# Nanobody mutations at the interface with prophage pi2 protein 36

The target was prophage pi2 protein 36, or possibly one domain of it.

Target sequence: MMWDEEITLLTPDGYDEDSLGQQIPKTKKNIVLGYEKPMNRAEFYQAGQSGIEVTHTLVIHPFEYNNEQTLLYQGLLLTVVRHYKTSNEELELVCRLKVGDSNGQ

Starting nanobody, numbered sequentially along the chain: EVQLQASGGGLVQAGGSLRLSCAASRSISSLLYLGWYRQAPGKQRELVASILGDDYIHYPDSVKGRFAISRDNAENTVYLQMNSLKPEDTAVYYCNTVDGGLDDFWGQGTQVTVSS

Folding the sequences together gives this model.
Amino acid sequence: MMWDEEITLLTPDGYDEDSLGQQIPKTKKNIVLGYEKPMNRAEFYQAGQSGIEVTHTLVIHPFEYNNEQTLLYQGLLLTVVRHYKTSNEELELVCRLKVGDSNGQ
Amino acid sequence: EVQLQASGGGLVQAGGSLRLSCAASRSISSLLYLGWYRQAPGKQRELVASILGDDYIHYPDSVKGRFAISRDNAENTVYLQMNSLKPEDTAVYYCNTVDGGLDDFWGQGTQVTVSS
């Protein structure tokens, strides 16, 4: 069995208040075990594809997934671009690096 | 909303060192994720260092042992110490934070150029 990679699924979880009464957003963390699949379609995911730059394919159990759009894996924050249930036991998460708007606003 | 100001880039000889700074407009102690990325011309942006939460630090193999990320919560500043610099480290370096709502914020890039 190769289900030994720690994957932390992330979702927003409301707010706390700081000492000045300002709202501080919170994150819900759901730590699951999974594994990484090789990038068999790396040429499909190259930067020339419609802006989608997939970096990782991770596999988790389907019942552990609650539509989280962000996860941490090996120090990287990743965005789930797509997910595919490939069996009753396996859900593939196709991920790219989380990239937000440039701070050039 | 978090505004970030990166600085400390410049021209340096191979084998040299630089320290990049990223000053945040509010407390970094409440942020989920602090990171440094770089992008060379014609290449994709890549992670060079990150901190999740208080102390989960990650480096890719290309910089491990040469680069060190740190933070100063009192100064609201994230640092990247870069040692043993190589021409391959030439890039625009960006700092990044992600808050608890999973909104990400990016600083303006600072150019690092390593000459042989």
């Amino acid at each position: 069995m190769m289900w030994d990679e720690e994957i932390t699924l992330l979702t927003p979880d409301g707010y706390d208040e700081d000492s000045l009464g300002q709202q501080i957003p919170k994150t819900k963390k759901n730590i699951v075990l999974g594994y990484e699949k090789p990038m068999n379609r790396a040429e499909f995911y190259q930067a020339g594809q419609s802006g989608i730059e997939v970096t990782h394919t991770l596999v988790i159990h389907p019942f552990e997934y609650n539509n989280e759009q962000t996860l941490l894996y090996q120090g990287l924050l990743l965005t789930v671009v797509r997910h595919y249930k490939t069996s009753n036991e396996e859900l593939e998460l196709v991920c790219r690096l989380k990239v937000g708007d440039s701070n050039g606003q | 909303e978090v505004q970030l100001q990166a600085s400390g880039g410049g021209l340096v000889q191979a084998g040299g060192s630089l320290r990049l700074s990223c000053a945040a407009s509010r407390s970094i102690s409440s942020l989920l994720y602090l990171g440094w990325y770089r992008q060379a011309p014609g290449k994709q942006r890549e992670l060079v260092a990150s901190i999740l939460g208080d102390d989960y630090i990650h480096y890719p193999d290309s910089v491990k042992g040469r680069f060190a990320i740190s933070r100063d919560n009192a100064e609201n500043t994230v640092y990247l110490q870069m040692n043993s610099l190589k021409p391959e480290d030439t890039a625009v370096y960006y700092c990044n934070t992600v808050d608890g709502g999973l909104d990400d914020f990016w600083g303006q890039g600072t150019q690092v150029t390593v000459s042989s």

All structures and binding outcomes described here were computed, not measured.

## CDR2 and CDR3 against the target's strands and loops

Round 1 introduced H58Y in CDR2, which ranked about level with the starting design, the initial reference. Histidine had touched target Q74 and G75 and hydrogen-bonded to the Q74 backbone, whereas tyrosine lay against target L76. Neighboring binder residues both gained and lost contacts, so the changes may have cancelled out. H58 was retained.

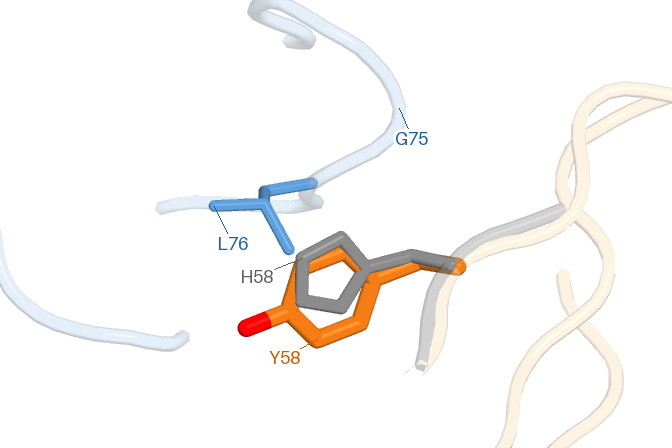
H58Y near target G75 and L76, with the old binder superposed on the new pose (old side chain gray, new orange, target blue). Dashes in these pictures mark polar contacts in a single prediction; the text follows the consensus of the predictions, so the two can differ.

In round 2, the CDR3 mutation G100L underperformed in silico. The backbone hydrogen bond to target T27 survived and leucine reached target P25, but binder D99 lost its own contact with that proline. Glycine probably suited a turn with little room for a side chain.

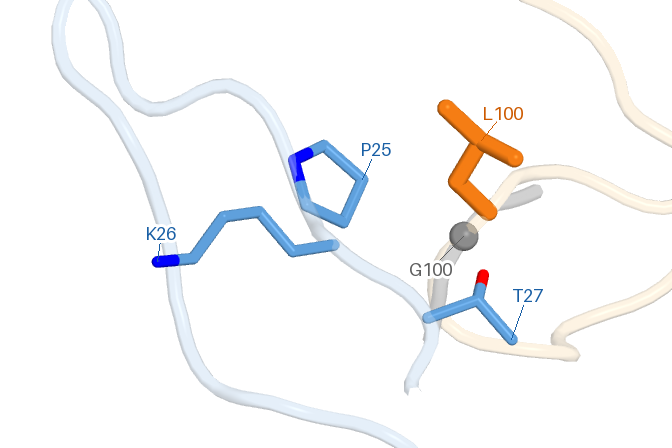
G100L with target P25, K26 and T27.

Round 3 combined Y56S and L102Y, and predicted affinity fell sharply. In CDR2, serine gave up the tyrosine's contact with target L72. In CDR3, leucine had nestled among target L10, T11, P12, T27 and T70, and tyrosine no longer reached T11 or P12, although the backbone hydrogen bond to target K98 remained. Either mutation could have been responsible.

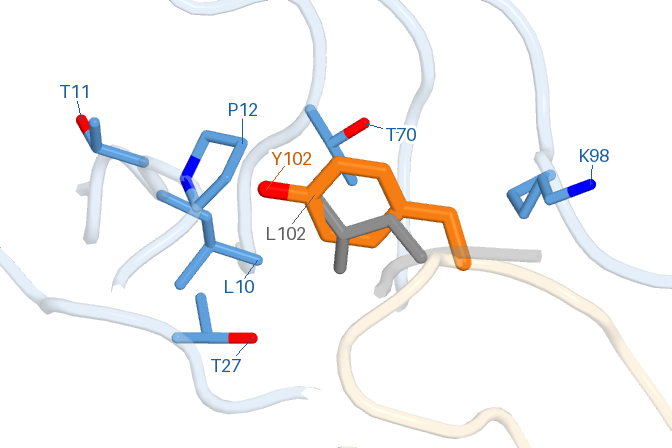
L102Y with target L10, T11, P12, T27, T70 and K98.

V98F, in round 4, was strongly disfavored by the calculation. Valine at the base of CDR3 had rested against target L77, but the phenylalanine variant could not be placed reliably on the target. The ring may have been too large, though no dependable contacts were available to confirm this.

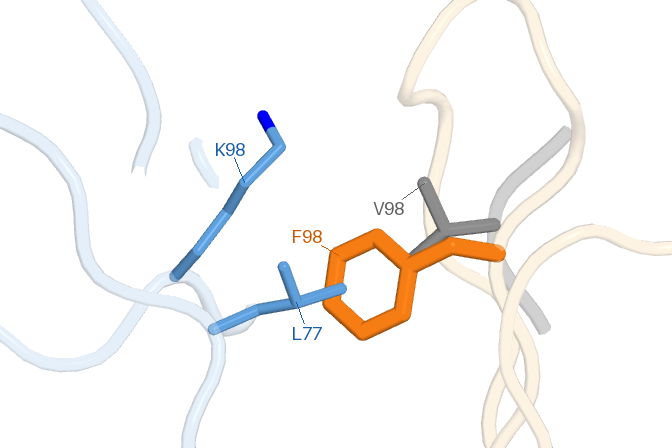
V98F with target L77 and K98.

## The CDR3 loop

With D103R in round 5, predicted affinity rose, and this design became the reference. Neither aspartate nor arginine held a consistent contact with the target, so contacts did not explain the gain. One possibility was that a positive charge better suited the nearby target loop carrying the acidic D101.

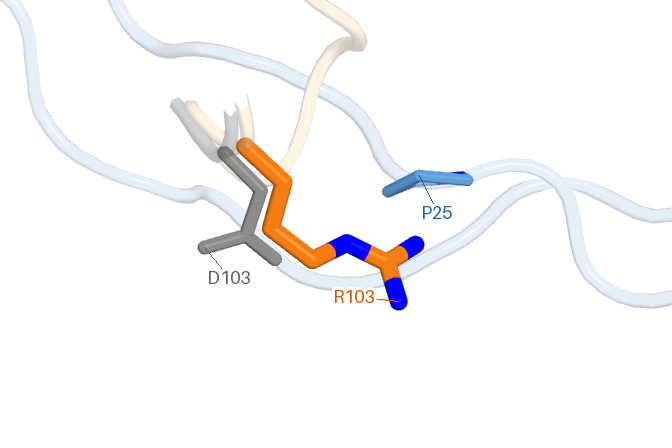
D103R with target P25.

Round 6 tested G100Y, which ranked far below the new reference. Tyrosine touched target P25 and K26 and kept the backbone hydrogen bond to T27. As with leucine, added contact came with a poorer result, suggesting that this position needed the small size or backbone freedom of glycine.

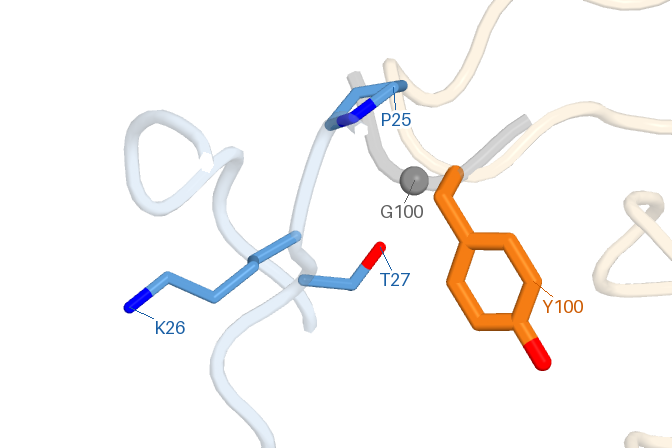
G100Y with target P25, K26 and T27.

The pair G101S and R103E, in round 7, was inferior by the score. Serine settled against target P25, where glycine had only grazed P12 and P25, and glutamate, like arginine, found no lasting partner. A penalty for restoring negative charge would fit round 5, but the two mutations were not separated.

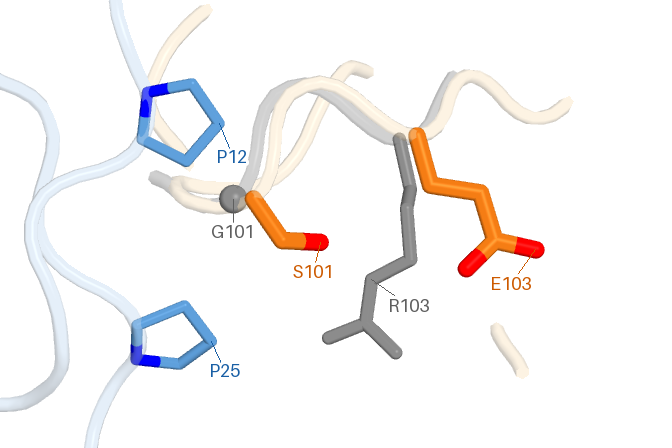
G101S and R103E with target P12 and P25.

L102R underperformed by a wide margin in round 8. Arginine kept none of the leucine's contacts, the nanobody shifted on the target, and binder G100 lost its hydrogen bond to target T27. The largely nonpolar site around target L10 and P12 probably could not accommodate a charged group.

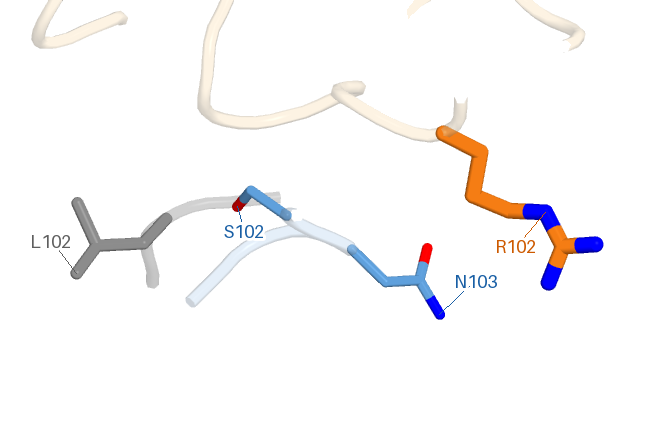
L102R with target S102 and N103, the old binder superposed on the new pose.

## The three CDRs around target P25, G75 and K98

Round 9 paired L32Y in CDR1 with S50N in CDR2, and the design ranked lower. Tyrosine exchanged the leucine's contact with target T27 for L10 and K29, while asparagine preserved the serine's hydrogen bond to the target G75 backbone. Binder Y33, however, lost both its contact with target L72 and its hydrogen bond to G75, and binder L47 also left G75. The larger side chains may have crowded these neighbors, though neither could be singled out.

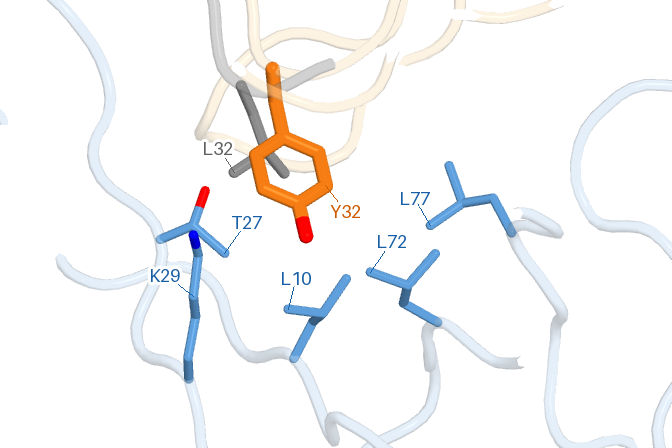
L32Y with target L10, T27, K29, L72 and L77.

In round 10, G101A left predicted affinity essentially unchanged. The added methyl group firmed up the faint contact with target P25, and framework Q44 of the binder met target E53. Alanine was apparently tolerated, but the reference stayed as it was.

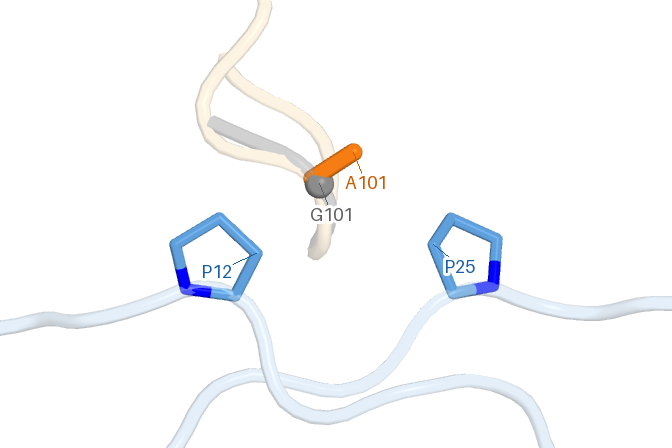
G101A with target P12 and P25.

Round 11 brought L102V, and predicted affinity dropped steeply. Valine retained only the contact with target T70 and lost the backbone hydrogen bond to K98. Hydrophobicity alone was evidently insufficient, and the shorter, beta-branched side chain probably could not span the site.

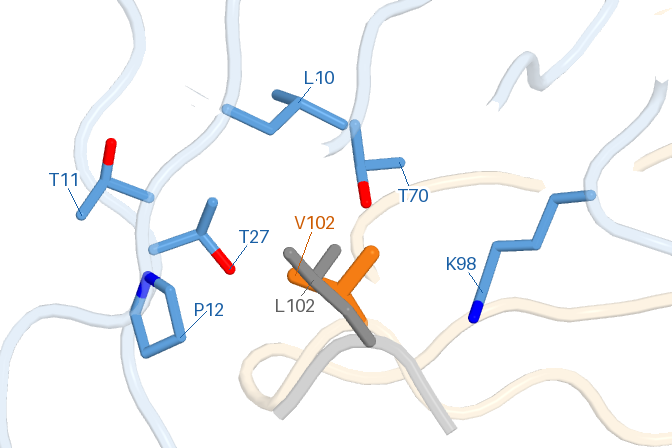
L102V with target L10, T11, P12, T27, T70 and K98.

G101A returned alongside D104S in round 12, and the pair outperformed the reference in silico and replaced it. Alanine again met target P25. Binder D104 had formed a salt bridge with target K98 in the starting design, but by now it only brushed K98, V99 and S102, whereas serine sat against K98. Because G101A alone had been neutral, the gain probably came from D104S, by itself or in concert with alanine. Shedding a poorly paired negative charge near target D101 was a plausible reason.

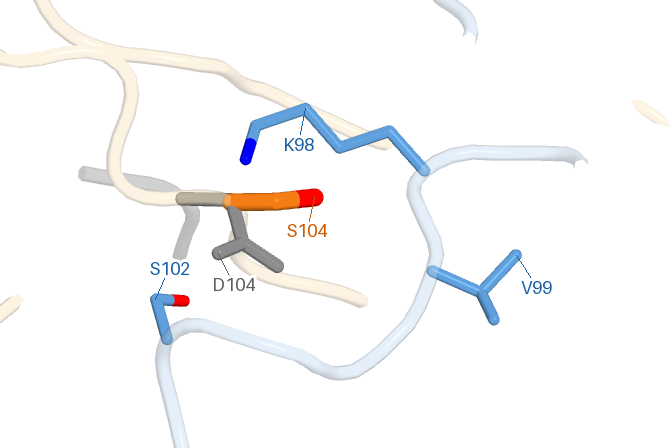
D104S with target K98, V99 and S102.

The calculation heavily disfavored S50Y in round 13. Tyrosine kept the serine's contact and hydrogen bond with target G75 and added L76. Yet binder Y33 again lost its hold on target L72 and the G75 backbone, and binder Y56 lost a hydrogen bond to target E6. Y33 had now been disturbed in both designs that enlarged position 50, which suggested that space there was limited.

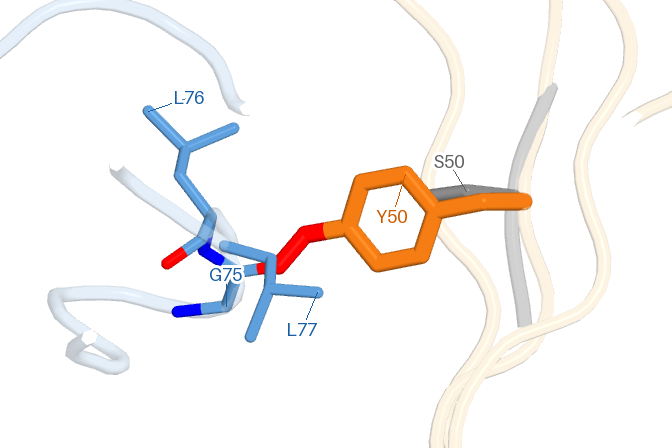
S50Y with target G75, L76 and L77, the old binder superposed on the new pose.

## The CDR3 tip and the surface around target L72

In round 14, L102F ranked below the reference. Phenylalanine reproduced the leucine's contacts and backbone hydrogen bond, but binder G100 lost its bond to target T27 and binder A101 parted from P25. The ring seemed to fit only by displacing the adjacent part of the loop.

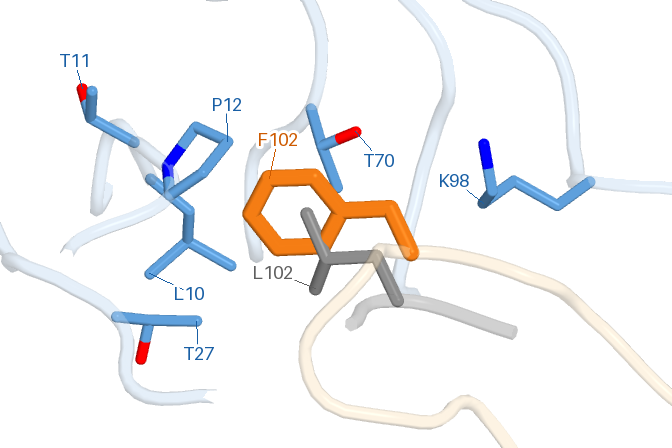
L102F with target L10, T11, P12, T27, T70 and K98.

A101N, in round 15, was comparable by the score and was not adopted. Asparagine kept the contact with target P25 and added a hydrogen bond to target Y15. That bond may only have repaid the cost of removing water from the polar groups.

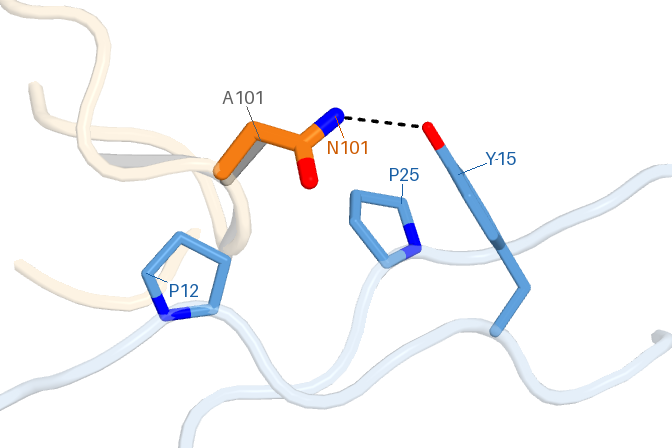
A101N with target P12, Y15 and P25.

Round 16 tested R103K, and predicted affinity held about steady. Arginine had lightly touched target P25, while lysine lay against target D101. The tie was consistent with charge mattering more than shape at this position, and arginine remained.

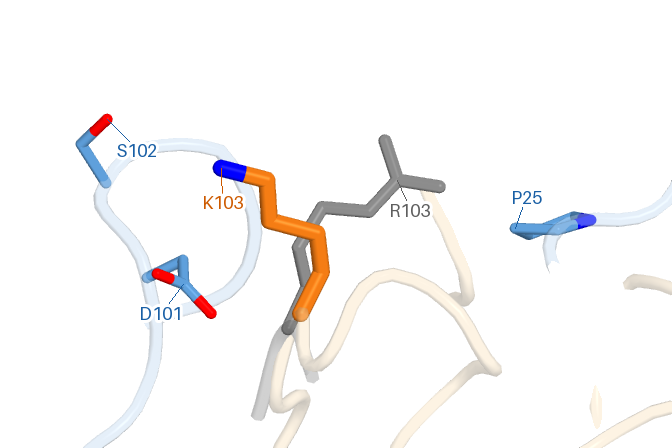
R103K with target P25, D101 and S102.

With the CDR1 mutation Y33R in round 17, the design was markedly inferior by the score. Tyrosine had covered target L72, G75 and L77 and hydrogen-bonded to the G75 backbone. Arginine kept only L77 and bonded to the target K98 backbone instead. The nanobody moved, and binder L32, L47 and S50 lost contacts. A flexible, charged chain was probably a poor substitute for a ring on this leucine-rich surface.

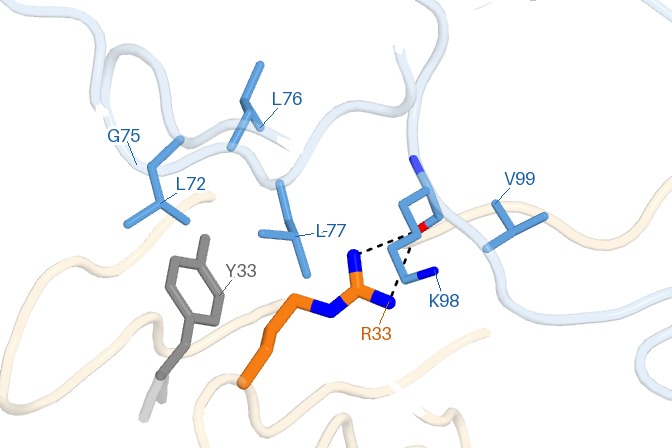
Y33R with target L72, G75, L76, L77, K98 and V99.

Round 18 introduced L52F in CDR2, which was favored by the calculation and became the reference. Phenylalanine preserved the leucine's contacts with target K29 and L72 and extended to L10. The broader nonpolar coverage presumably outweighed the loss of binder S50's packing against target G75 and of the hydrogen bond from binder Y56 to target E6.

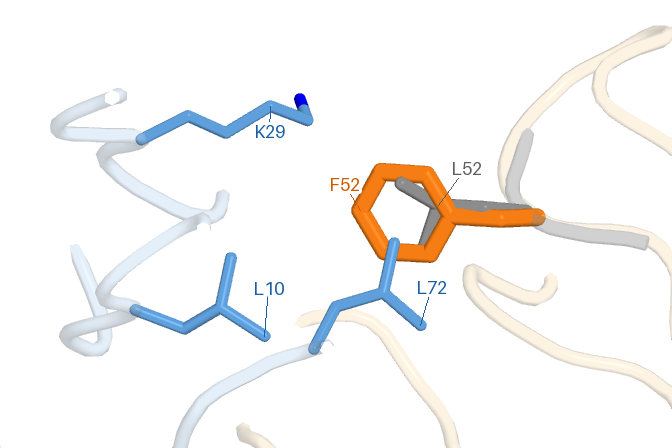
L52F with target L10, K29 and L72.

## The interface as a whole

The best design carried L52F, G101A, D103R and D104S. It ranked far higher than the starting nanobody, and its interface was predicted with confidence.

Final sequence: EVQLQASGGGLVQAGGSLRLSCAASRSISSLLYLGWYRQAPGKQRELVASIFGDDYIHYPDSVKGRFAISRDNAENTVYLQMNSLKPEDTAVYYCNTVDGALRSFWGQGTQVTVSS

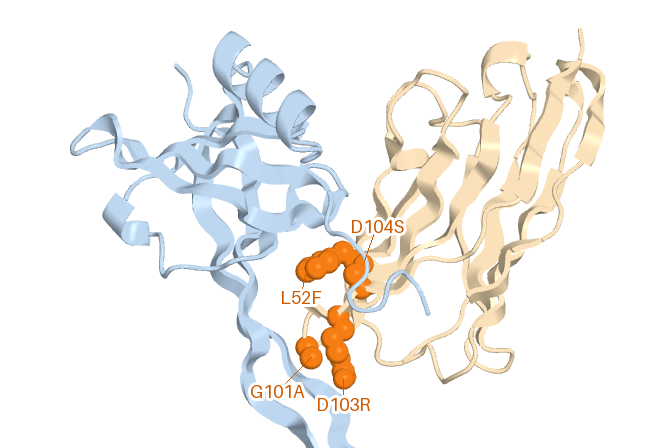
The final complex, with the target pale blue, the binder pale orange and the side chains that differ from the start as orange spheres.

The predictions favored a binder built on two nonpolar patches, secured by hydrogen bonds to the target backbone. At the first, around target L10, P12 and T70, binder position 102 was best served by leucine, ahead of shorter, aromatic or charged replacements. At the second, formed by target L72, G75, L76 and L77, the best design used tyrosine at binder positions 33 and 56, a compact valine at 98 and a small serine at 50. Phenylalanine at binder position 52 linked the two patches.

Along the rest of the binder's CDR3, the calculations preferred glycine at 100, accepted glycine, alanine or asparagine at 101, and leaned toward arginine or lysine at 103 and serine at 104, whose backbone bonded to target D101 in the final model. They argued against bulk at binder positions 50, 98 and 100, arginine at 33 or 102 and, more tentatively, acidic residues at 103 and 104. A new contact was generally not favored when it came at the expense of the hydrogen bonds to target T27 or G75.